Engineer: The target is the FlgD Ig-like domain-containing protein from a Gemmatimonadota bacterium.

Target sequence: MREDDPPKGFKLEQNYPNPFNPETRIPFTLDESLFEDGEPPAVSIRIFNILTQYVASPVALRVPGGDRLPVLQMEYPAPGRYEAYWDGRDRNGNLVASGIYLVQMTVGGKKDFIKMFVTK

Starting nanobody, numbered sequentially: QVQLQESGGGLVQPGGSLRLSCAASGSISGIDIMGWYRQAPGKQREQVATITSVGVTIYADSVKGRFTISRDNAKNTVYLQMNSLKPEDTAVYYCNALQFIGGDIGTVSWGQGTQVTVSS

Folding the sequences together gives this model.
Amino acid sequence: MREDDPPKGFKLEQNYPNPFNPETRIPFTLDESLFEDGEPPAVSIRIFNILTQYVASPVALRVPGGDRLPVLQMEYPAPGRYEAYWDGRDRNGNLVASGIYLVQMTVGGKKDFIKMFVTK
Amino acid sequence: QVQLQESGGGLVQPGGSLRLSCAASGSISGIDIMGWYRQAPGKQREQVATITSVGVTIYADSVKGRFTISRDNAKNTVYLQMNSLKPEDTAVYYCNALQFIGGDIGTVSWGQGTQVTVSS
């Protein structure tokens, strides 16, 4: 049973606060299984609107060498629980409209996602 | 493929009401988010209202208090009750739906639109 269902090795967790205005934190977990081959996993987190248009990527928090950089192909040094931060702005620096937004986390070709709610 | 068919548009005097309907058919498994957008001549398409399968709703500020989105999951149909209509509500109204397939962000489907005209 246990080996039949090893998951992706990571989990994207519900953002907090949710709903939010304008900023939120996006927790996620990286399991030891992602580190077994000696290569640090590369993580991407992308935020889309419900038209599946890319809006922004949140920035990493408390990651050596990656702090406050967008989580795009970012190598993480160790298993554990991390957070990313989004200030609610698109890539042009404009606050996004109230709405439903989708967060997609990608590690090694595998994906996880959550829905977030922006209310102004 | 998801097919979306809007109905209920028309000509109405200011202060009047209309009820739009949008029925989904075809490969409807995994539809979660449905919504209404509108596009006036010379303007970009804008969000009016969205609703999740569990009833979470979000409205554009310009329609809050006047428009109500609802859905009938058994009929795979979303509705937009539009009250207190104003000339600035004149637009083509489009229904859309976002599917999630296999826990992944899927595709957006659009209807062909229904005209709403608010004029004396």

Analyst: The structures and outcomes here all come from computation, and none has been checked by experiment.

Engineer: The first trial is L98→I in the binder's CDR3, where the leucine rests against target I50. Is it predicted to weaken binding?

Analyst: Yes, it is. The isoleucine still meets I50, but binder I105 loses contact with target L102. Isoleucine is just as hydrophobic but branches closer to the backbone, so shape probably matters here. The starting design stays.

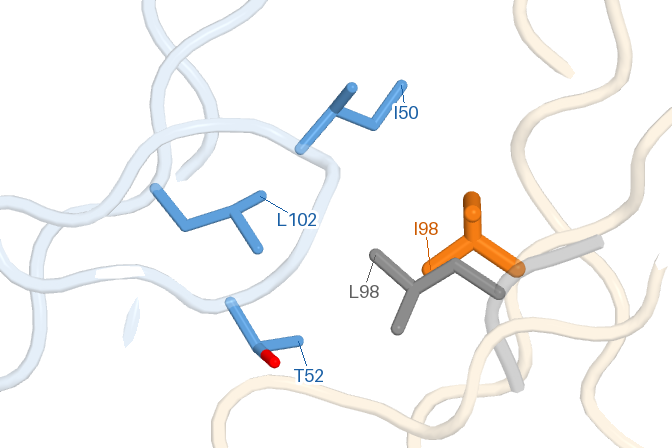
L98→I near target I50, T52 and L102, with the old side chain in gray, the new one in orange and target residues in blue. The close-ups each come from a single predicted structure, whose polar contacts are dashed; some don't hold up in repeat predictions, and the text doesn't count them.

Engineer: Next come G103→N and T107→P, both in CDR3. The glycine only grazes target F113, and the threonine has no stable contact. What do they do to the predicted affinity?

Analyst: They raise it, and this becomes the best design so far. N103 lies against target K111 and hydrogen-bonds to its backbone, using an amide side chain where glycine has none. P107 makes no lasting contact, though proline could stiffen the loop. Since the edits arrive together, either or both may account for the gain.

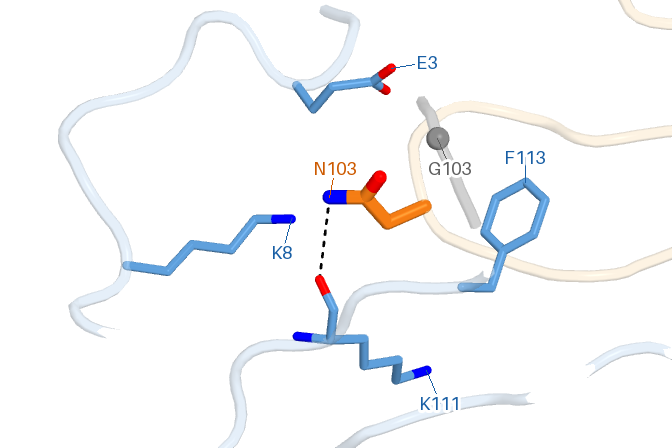
G103→N with target E3, K8, K111 and F113.

Engineer: With those carried forward, take G106→R in CDR3, where the glycine brushes target T52. Is modelled binding tighter, looser or the same?

Analyst: Looser, so the edit is dropped. The arginine finds no steady partner. Binder Y37 picks up target I50, but binder T50 loses it, and N103 no longer packs against target K111. The loop may depend on glycine's flexibility or small size here.

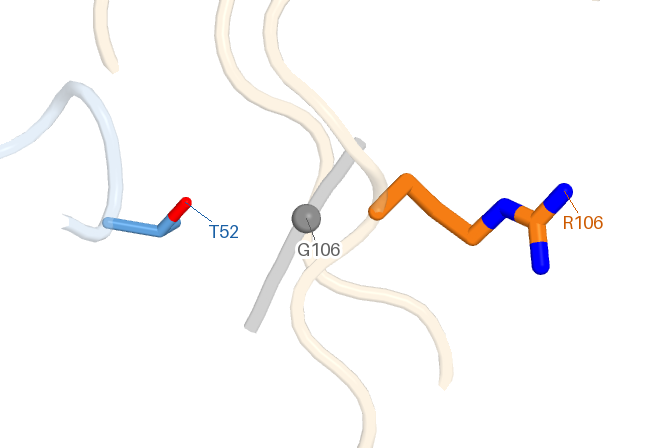
G106→R beside target T52.

Engineer: Now L98→I again, this time on the design carrying N103 and P107. The leucine still contacts target I50. Does the variant enhance predicted binding?

Analyst: No, it reduces it sharply, and leucine stays. This time the complex cannot be modelled with confidence, so there are no new contacts to read. The same swap costs something in both backgrounds, which strengthens the case that hydrophobicity alone is not enough.

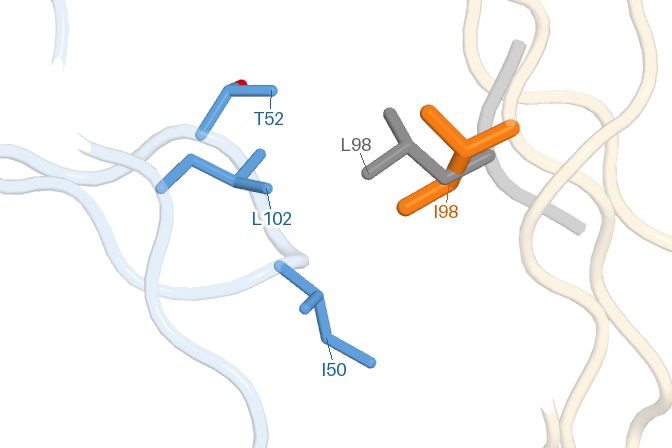
L98→I with target I50, T52 and L102.

Engineer: The next trial pairs D32→Q in CDR1 with L98→Y. The aspartate forms a salt bridge with target K115, and the leucine sits on target I50. Do the edits weaken computed binding?

Analyst: Yes, greatly, and neither is kept. No reliable pose emerges. Glutamine lacks the negative charge that pairs with the lysine, while tyrosine puts a bulky ring in leucine's place. Either could be responsible.

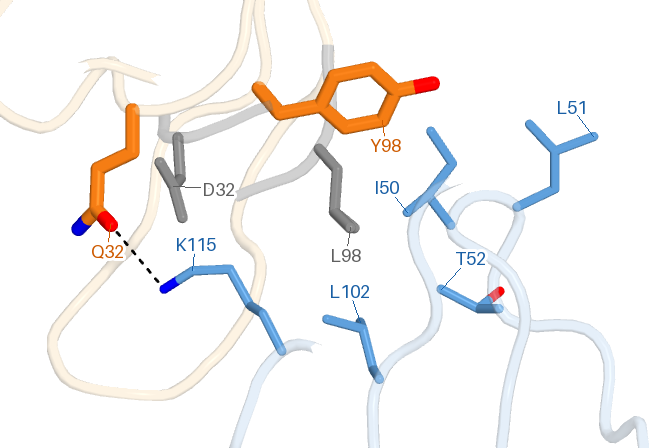
L98→Y and D32→Q with target I50, L51, T52, L102 and K115.

Engineer: What do L98→F and N103→G do to the expected affinity? They replace the leucine on target I50 and the asparagine bonded to the backbone of target K111.

Analyst: They lower it by a wide margin, so both are discarded. F98 contacts target T52 and L102 instead of I50, and G103 gives up the hydrogen bond and merely skims target F113. Binder Y37 gains target I50 and binder I105 gains target T52, but binder T50, I58 and F100 lose their contacts with target I50, I100 and L102, respectively. The ring may disturb the hydrophobic fit, though its effect cannot be separated from the lost bond.

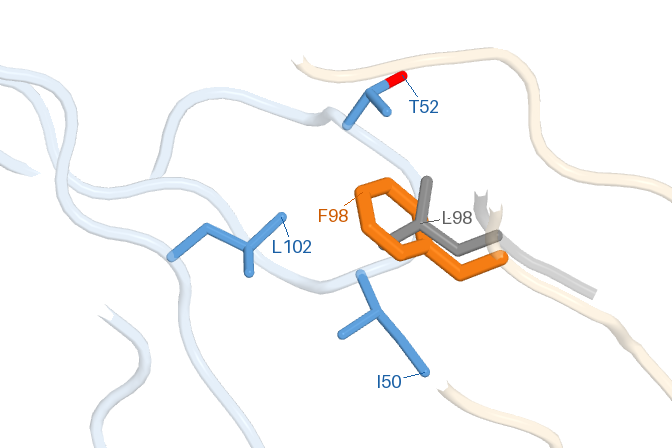
L98→F with target I50, T52 and L102.

Engineer: Give me the predicted verdict on N96→S with G106→N, both in CDR3. The old residues lightly touch target L51 and T52, respectively.

Analyst: Much looser, and the best design so far stands. Neither new side chain holds a contact. Binder D32 and I33 gain packing against target K115, and binder Y37 against target I50, so the contacts do not explain the drop. Both replacements of G106 appear in poorer designs, which hints at a role in loop shape, but N96→S could contribute here too.

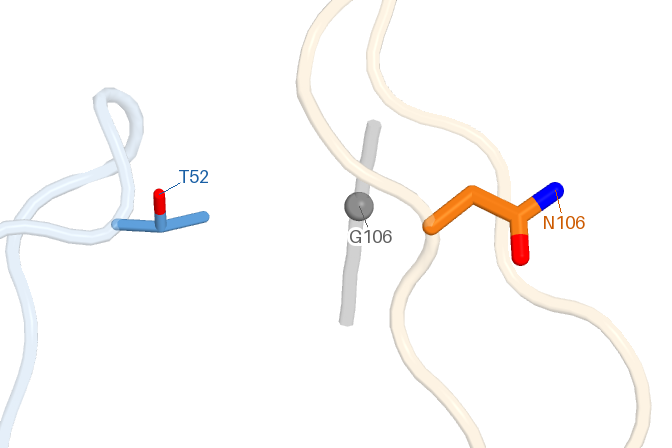
G106→N beside target T52.

Engineer: Consider I33→P in CDR1 with V108→R in CDR3. The isoleucine leans on target I50 and I100, and the valine on target L51. Is binding enhanced in the prediction?

Analyst: No, it is strongly reduced, and both edits are set aside. The variant has no dependable binding pose. Proline shortens a hydrophobic side chain and restricts the backbone, while arginine brings a charge to a site facing a leucine. Both seem poorly matched to this nonpolar patch, although neither is tried alone.

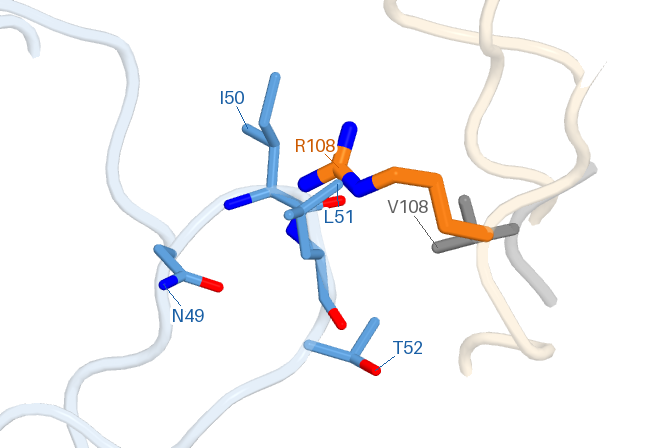
V108→R, with the variant laid onto the earlier design's pose, near target N49, I50, L51 and T52.

Engineer: Next are I58→P in CDR2 and N103→Q. The isoleucine covers target S98, G99, I100 and F117, and the asparagine packs against target K111 and bonds to its backbone. Is the pair expected to weaken binding?

Analyst: Yes, so it is not kept. P58 retains G99 and I100 but loses S98 and F117. Q103 still lies against K111, without the hydrogen bond. Proline probably covers too little surface, and glutamine's extra carbon may misplace the amide. The share of each is unknown.

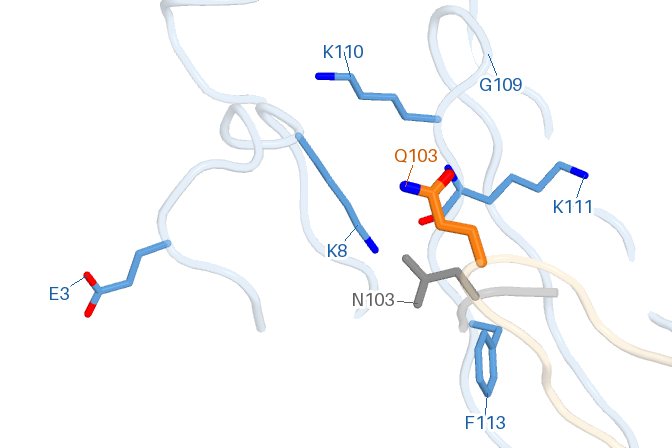
N103→Q with target E3, K8, G109, K110, K111 and F113.

Engineer: What about I105→Y alone? This CDR3 isoleucine contacts target L102, Q104 and F113. What happens to the modelled affinity?

Analyst: It rises, making this the best design so far. The tyrosine packs against L102 and F113, and binder I33 and binder T52 both gain contact with target K115. Some packing goes: binder I58 with target I100, binder F100 with target L102, and binder N103 with target K111, though that hydrogen bond survives. A flat aromatic ring plausibly suits the leucine and phenylalanine surface well enough to outweigh those losses.

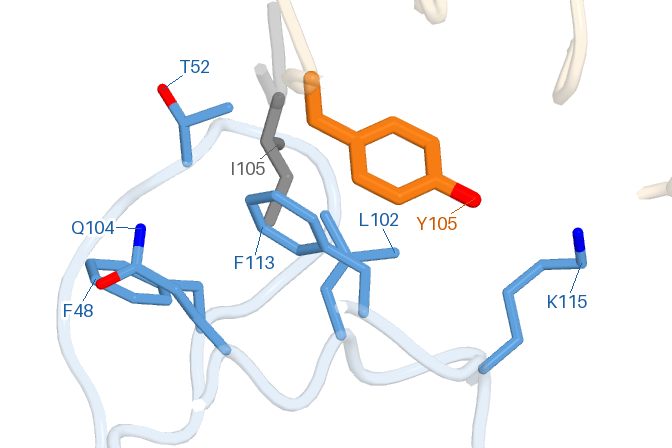
I105→Y with target F48, T52, L102, Q104, F113 and K115.

Engineer: Keeping Y105, the next trial is L98→E with F100→W in CDR3. The leucine touches target I50 and the phenylalanine touches target F113. Tighter, looser or the same, as computed?

Analyst: Far looser, and both are dropped. The prediction gives no trustworthy arrangement of the two proteins. Holding a glutamate's charge against an isoleucine would probably be costly, and tryptophan may crowd its site, but the pairing prevents a separate judgment of W100.

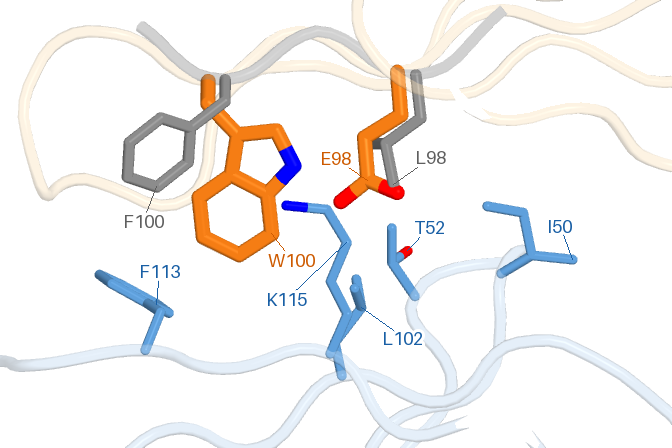
F100→W and L98→E with target I50, T52, L102, F113 and K115.

Engineer: Does L98→D with N103→R enhance predicted binding? The old residues supply the contact with target I50 and the hydrogen bond to the backbone of target K111.

Analyst: No, it reduces it severely, so neither goes forward. The binder cannot be placed with confidence. Aspartate would bring a charge to the hydrophobic site, and arginine would put a positive charge near a target lysine. Both are plausible liabilities.

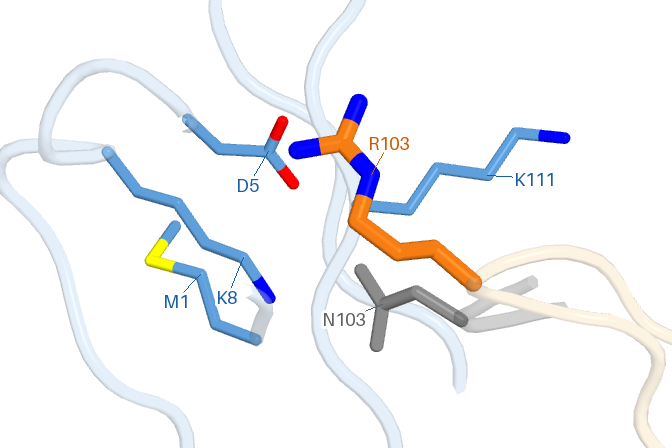
N103→R, with the variant laid onto the earlier design's pose, near target M1, D5, K8 and K111.

Engineer: Now Y59→F in CDR2 and F100→V. The tyrosine just reaches target S98, and the phenylalanine rests on target F113. Do these weaken binding in the model?

Analyst: No, predicted binding looks about the same, and the best design so far is retained. F59 has no stable contact, and V100 only brushes target K111. The binder also adopts a different pose, so this does not show that the ring at position 100 is dispensable in the original one.

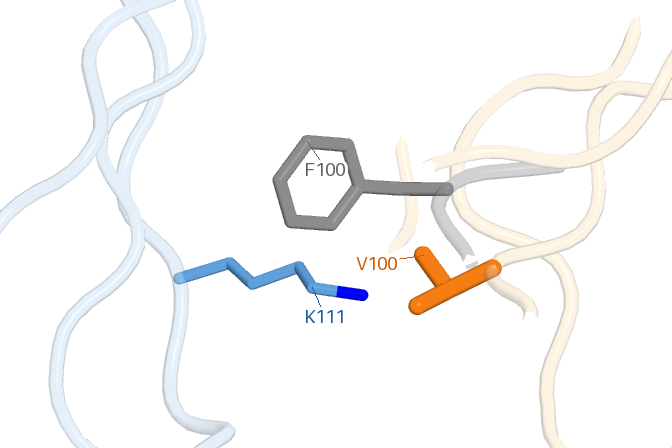
F100→V near target K111, with the old binder laid onto the new pose.

Engineer: What does I58→R do to the predicted affinity? At this point the isoleucine contacts target S98, G99 and F117.

Analyst: It lowers it a great deal, and isoleucine stays. No convincing pose is found. As a lone edit, this ties the loss to position 58. A long, charged arginine probably fits badly where a compact hydrophobic group lies across a glycine and next to an aromatic ring.

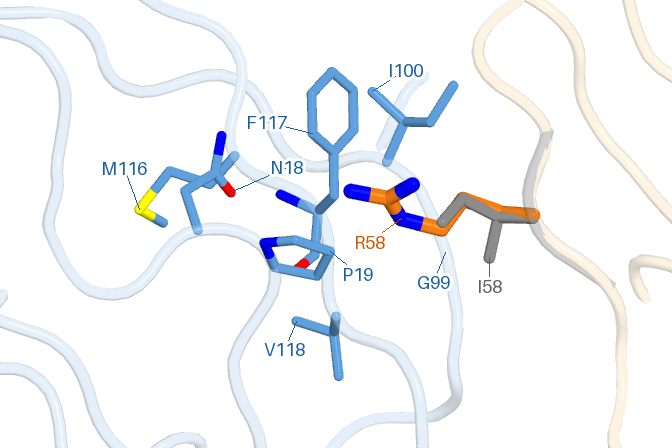
I58→R, with the variant laid onto the earlier design's pose, near target N18, P19, G99, I100, M116, F117 and V118.

Engineer: Then I58→N with Y105→W. The isoleucine has those same partners, and the tyrosine sits on target L102 and F113. What is the modelled verdict?

Analyst: Much looser, so both are left behind. The pose is too uncertain to interpret. Asparagine is close to isoleucine in size but polar, and a preference for a branched hydrophobic residue would fit the proline and arginine results too. Tryptophan might also be too large at 105, but this trial cannot establish that.

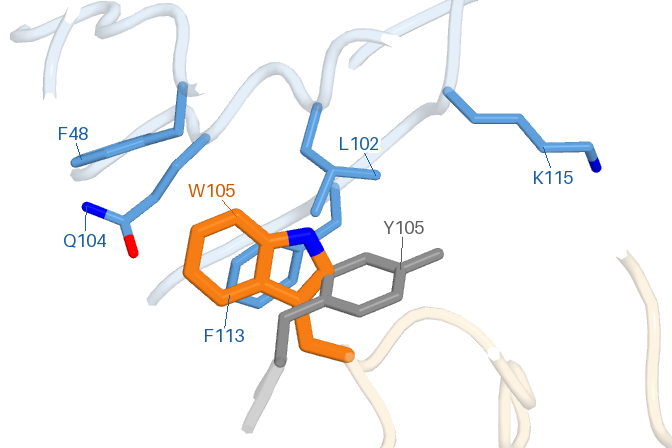
Y105→W with target F48, L102, Q104, F113 and K115.

Engineer: Next, Y59→D in CDR2 with D104→N in CDR3. The tyrosine grazes target S98, and the aspartate forms a salt bridge with target K111. Is the variant predicted to enhance binding?

Analyst: Yes, and it becomes the best design so far. D59 still only skims S98, while N104 gives up the salt bridge for light contact with target Q104, K111 and F113. Those changes do not explain the gain, and neither edit can be credited alone. They do show that a design can improve in the predictions while losing a salt bridge.

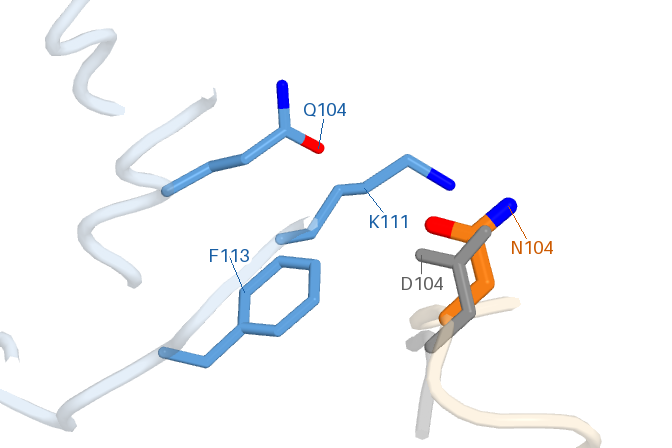
D104→N with target Q104, K111 and F113.

Engineer: With D59 and N104 in place, take I33→L and L98→V. The isoleucine contacts target I50, I100 and K115, and the leucine contacts target I50. Do they weaken the computed binding?

Analyst: Yes, heavily, and neither is adopted. No pose comes out with confidence. Both edits keep the hydrophobic character, but they move the branch points, and valine is also shorter. The surface around I50 seems to need a close fit from one or both positions.

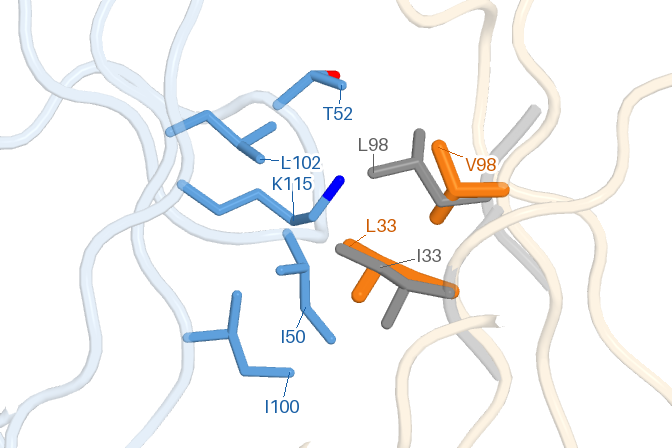
I33→L and L98→V, with the variant laid onto the earlier design's pose, near target I50, T52, I100, L102 and K115.

Engineer: What do D59→N and Y105→P do to the expected affinity? The aspartate lightly touches target S98. The tyrosine packs against target L102 and F113, and in this design also hydrogen-bonds to target K115.

Analyst: They lower it markedly, so both are dropped. N59 keeps the faint contact, and P105 still meets L102 and F113 but cannot make the bond to K115. Binder N104 gains packing against F113 while binder F100 loses it. Binder T52 loses K115, and N103 loses its bond to the backbone of target K111. Proline reshaping CDR3 is a plausible cause, though the charge removed at 59 may also count.

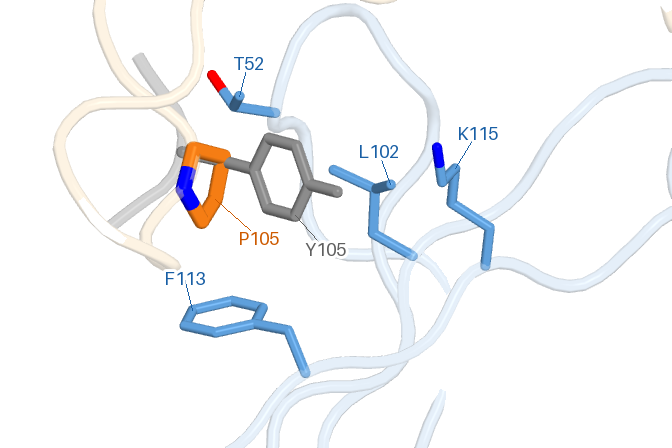
Y105→P with target T52, L102, F113 and K115.

Engineer: Take L98→P alone, again replacing the leucine against target I50. Is predicted binding tighter, looser or the same?

Analyst: Far looser, and leucine is retained. The complex has no reliable pose. Proline lacks leucine's reach and its backbone NH, so it could disrupt both the packing and the base of CDR3.

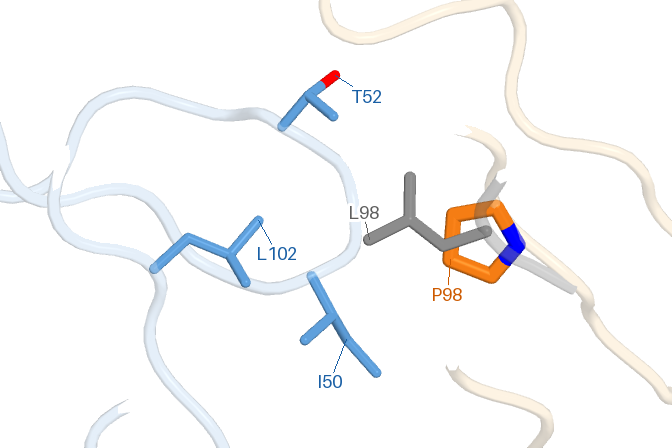
L98→P, with the variant laid onto the earlier design's pose, near target I50, T52 and L102.

Engineer: Which design comes out best overall?

Analyst: The one carrying Y59→D, G103→N, D104→N, I105→Y and T107→P. It is predicted to bind far better than the start, and its interface is modelled with confidence.

Final sequence: QVQLQESGGGLVQPGGSLRLSCAASGSISGIDIMGWYRQAPGKQREQVATITSVGVTIDADSVKGRFTISRDNAKNTVYLQMNSLKPEDTAVYYCNALQFIGNNYGPVSWGQGTQVTVSS

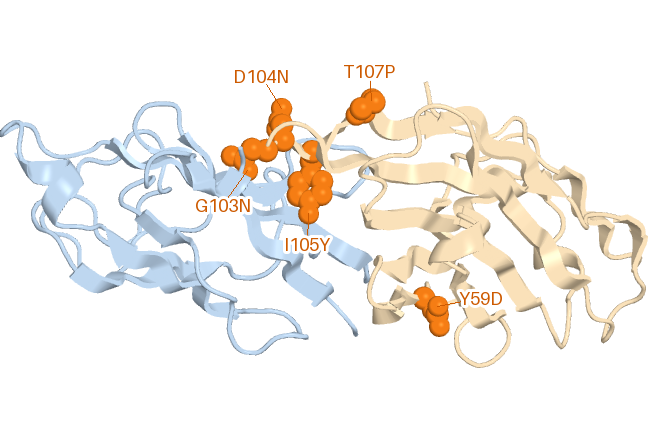
The whole final complex, with the target in pale blue, the binder in pale orange and the side chains that differ from the start as orange spheres.

Engineer: So what does this target want from a binder?

Analyst: The predictions favor closely fitted hydrophobic side chains around target I50, L51 and I100. Binder L98, I33 and T50 meet I50, the latter two also reach I100, and binder Y37, V108 and W110 cover L51. Leucine is strongly preferred at 98, where every variant with a replacement fares worse. Binder I58 spans target S98, G99, I100 and F117, with binder T52 and V56 joining it on F117.

On target L102 and F113, the predictions favor tyrosine at binder position 105, offering a ring for packing and a hydroxyl near target K115, while binder F100 also rests on F113. The best design keeps a salt bridge from binder D32 to target K115, along with hydrogen bonds from binder N103 and Q47 to the backbones of target K111 and S98, and from binder K64 to target T119. D59, N104 and P107 belong to improved designs, but their individual value is unresolved.

The predictions argue against charge or proline in the hydrophobic contacts, against even conservative swaps at binder position 98, and against the larger residues tried in place of binder G106.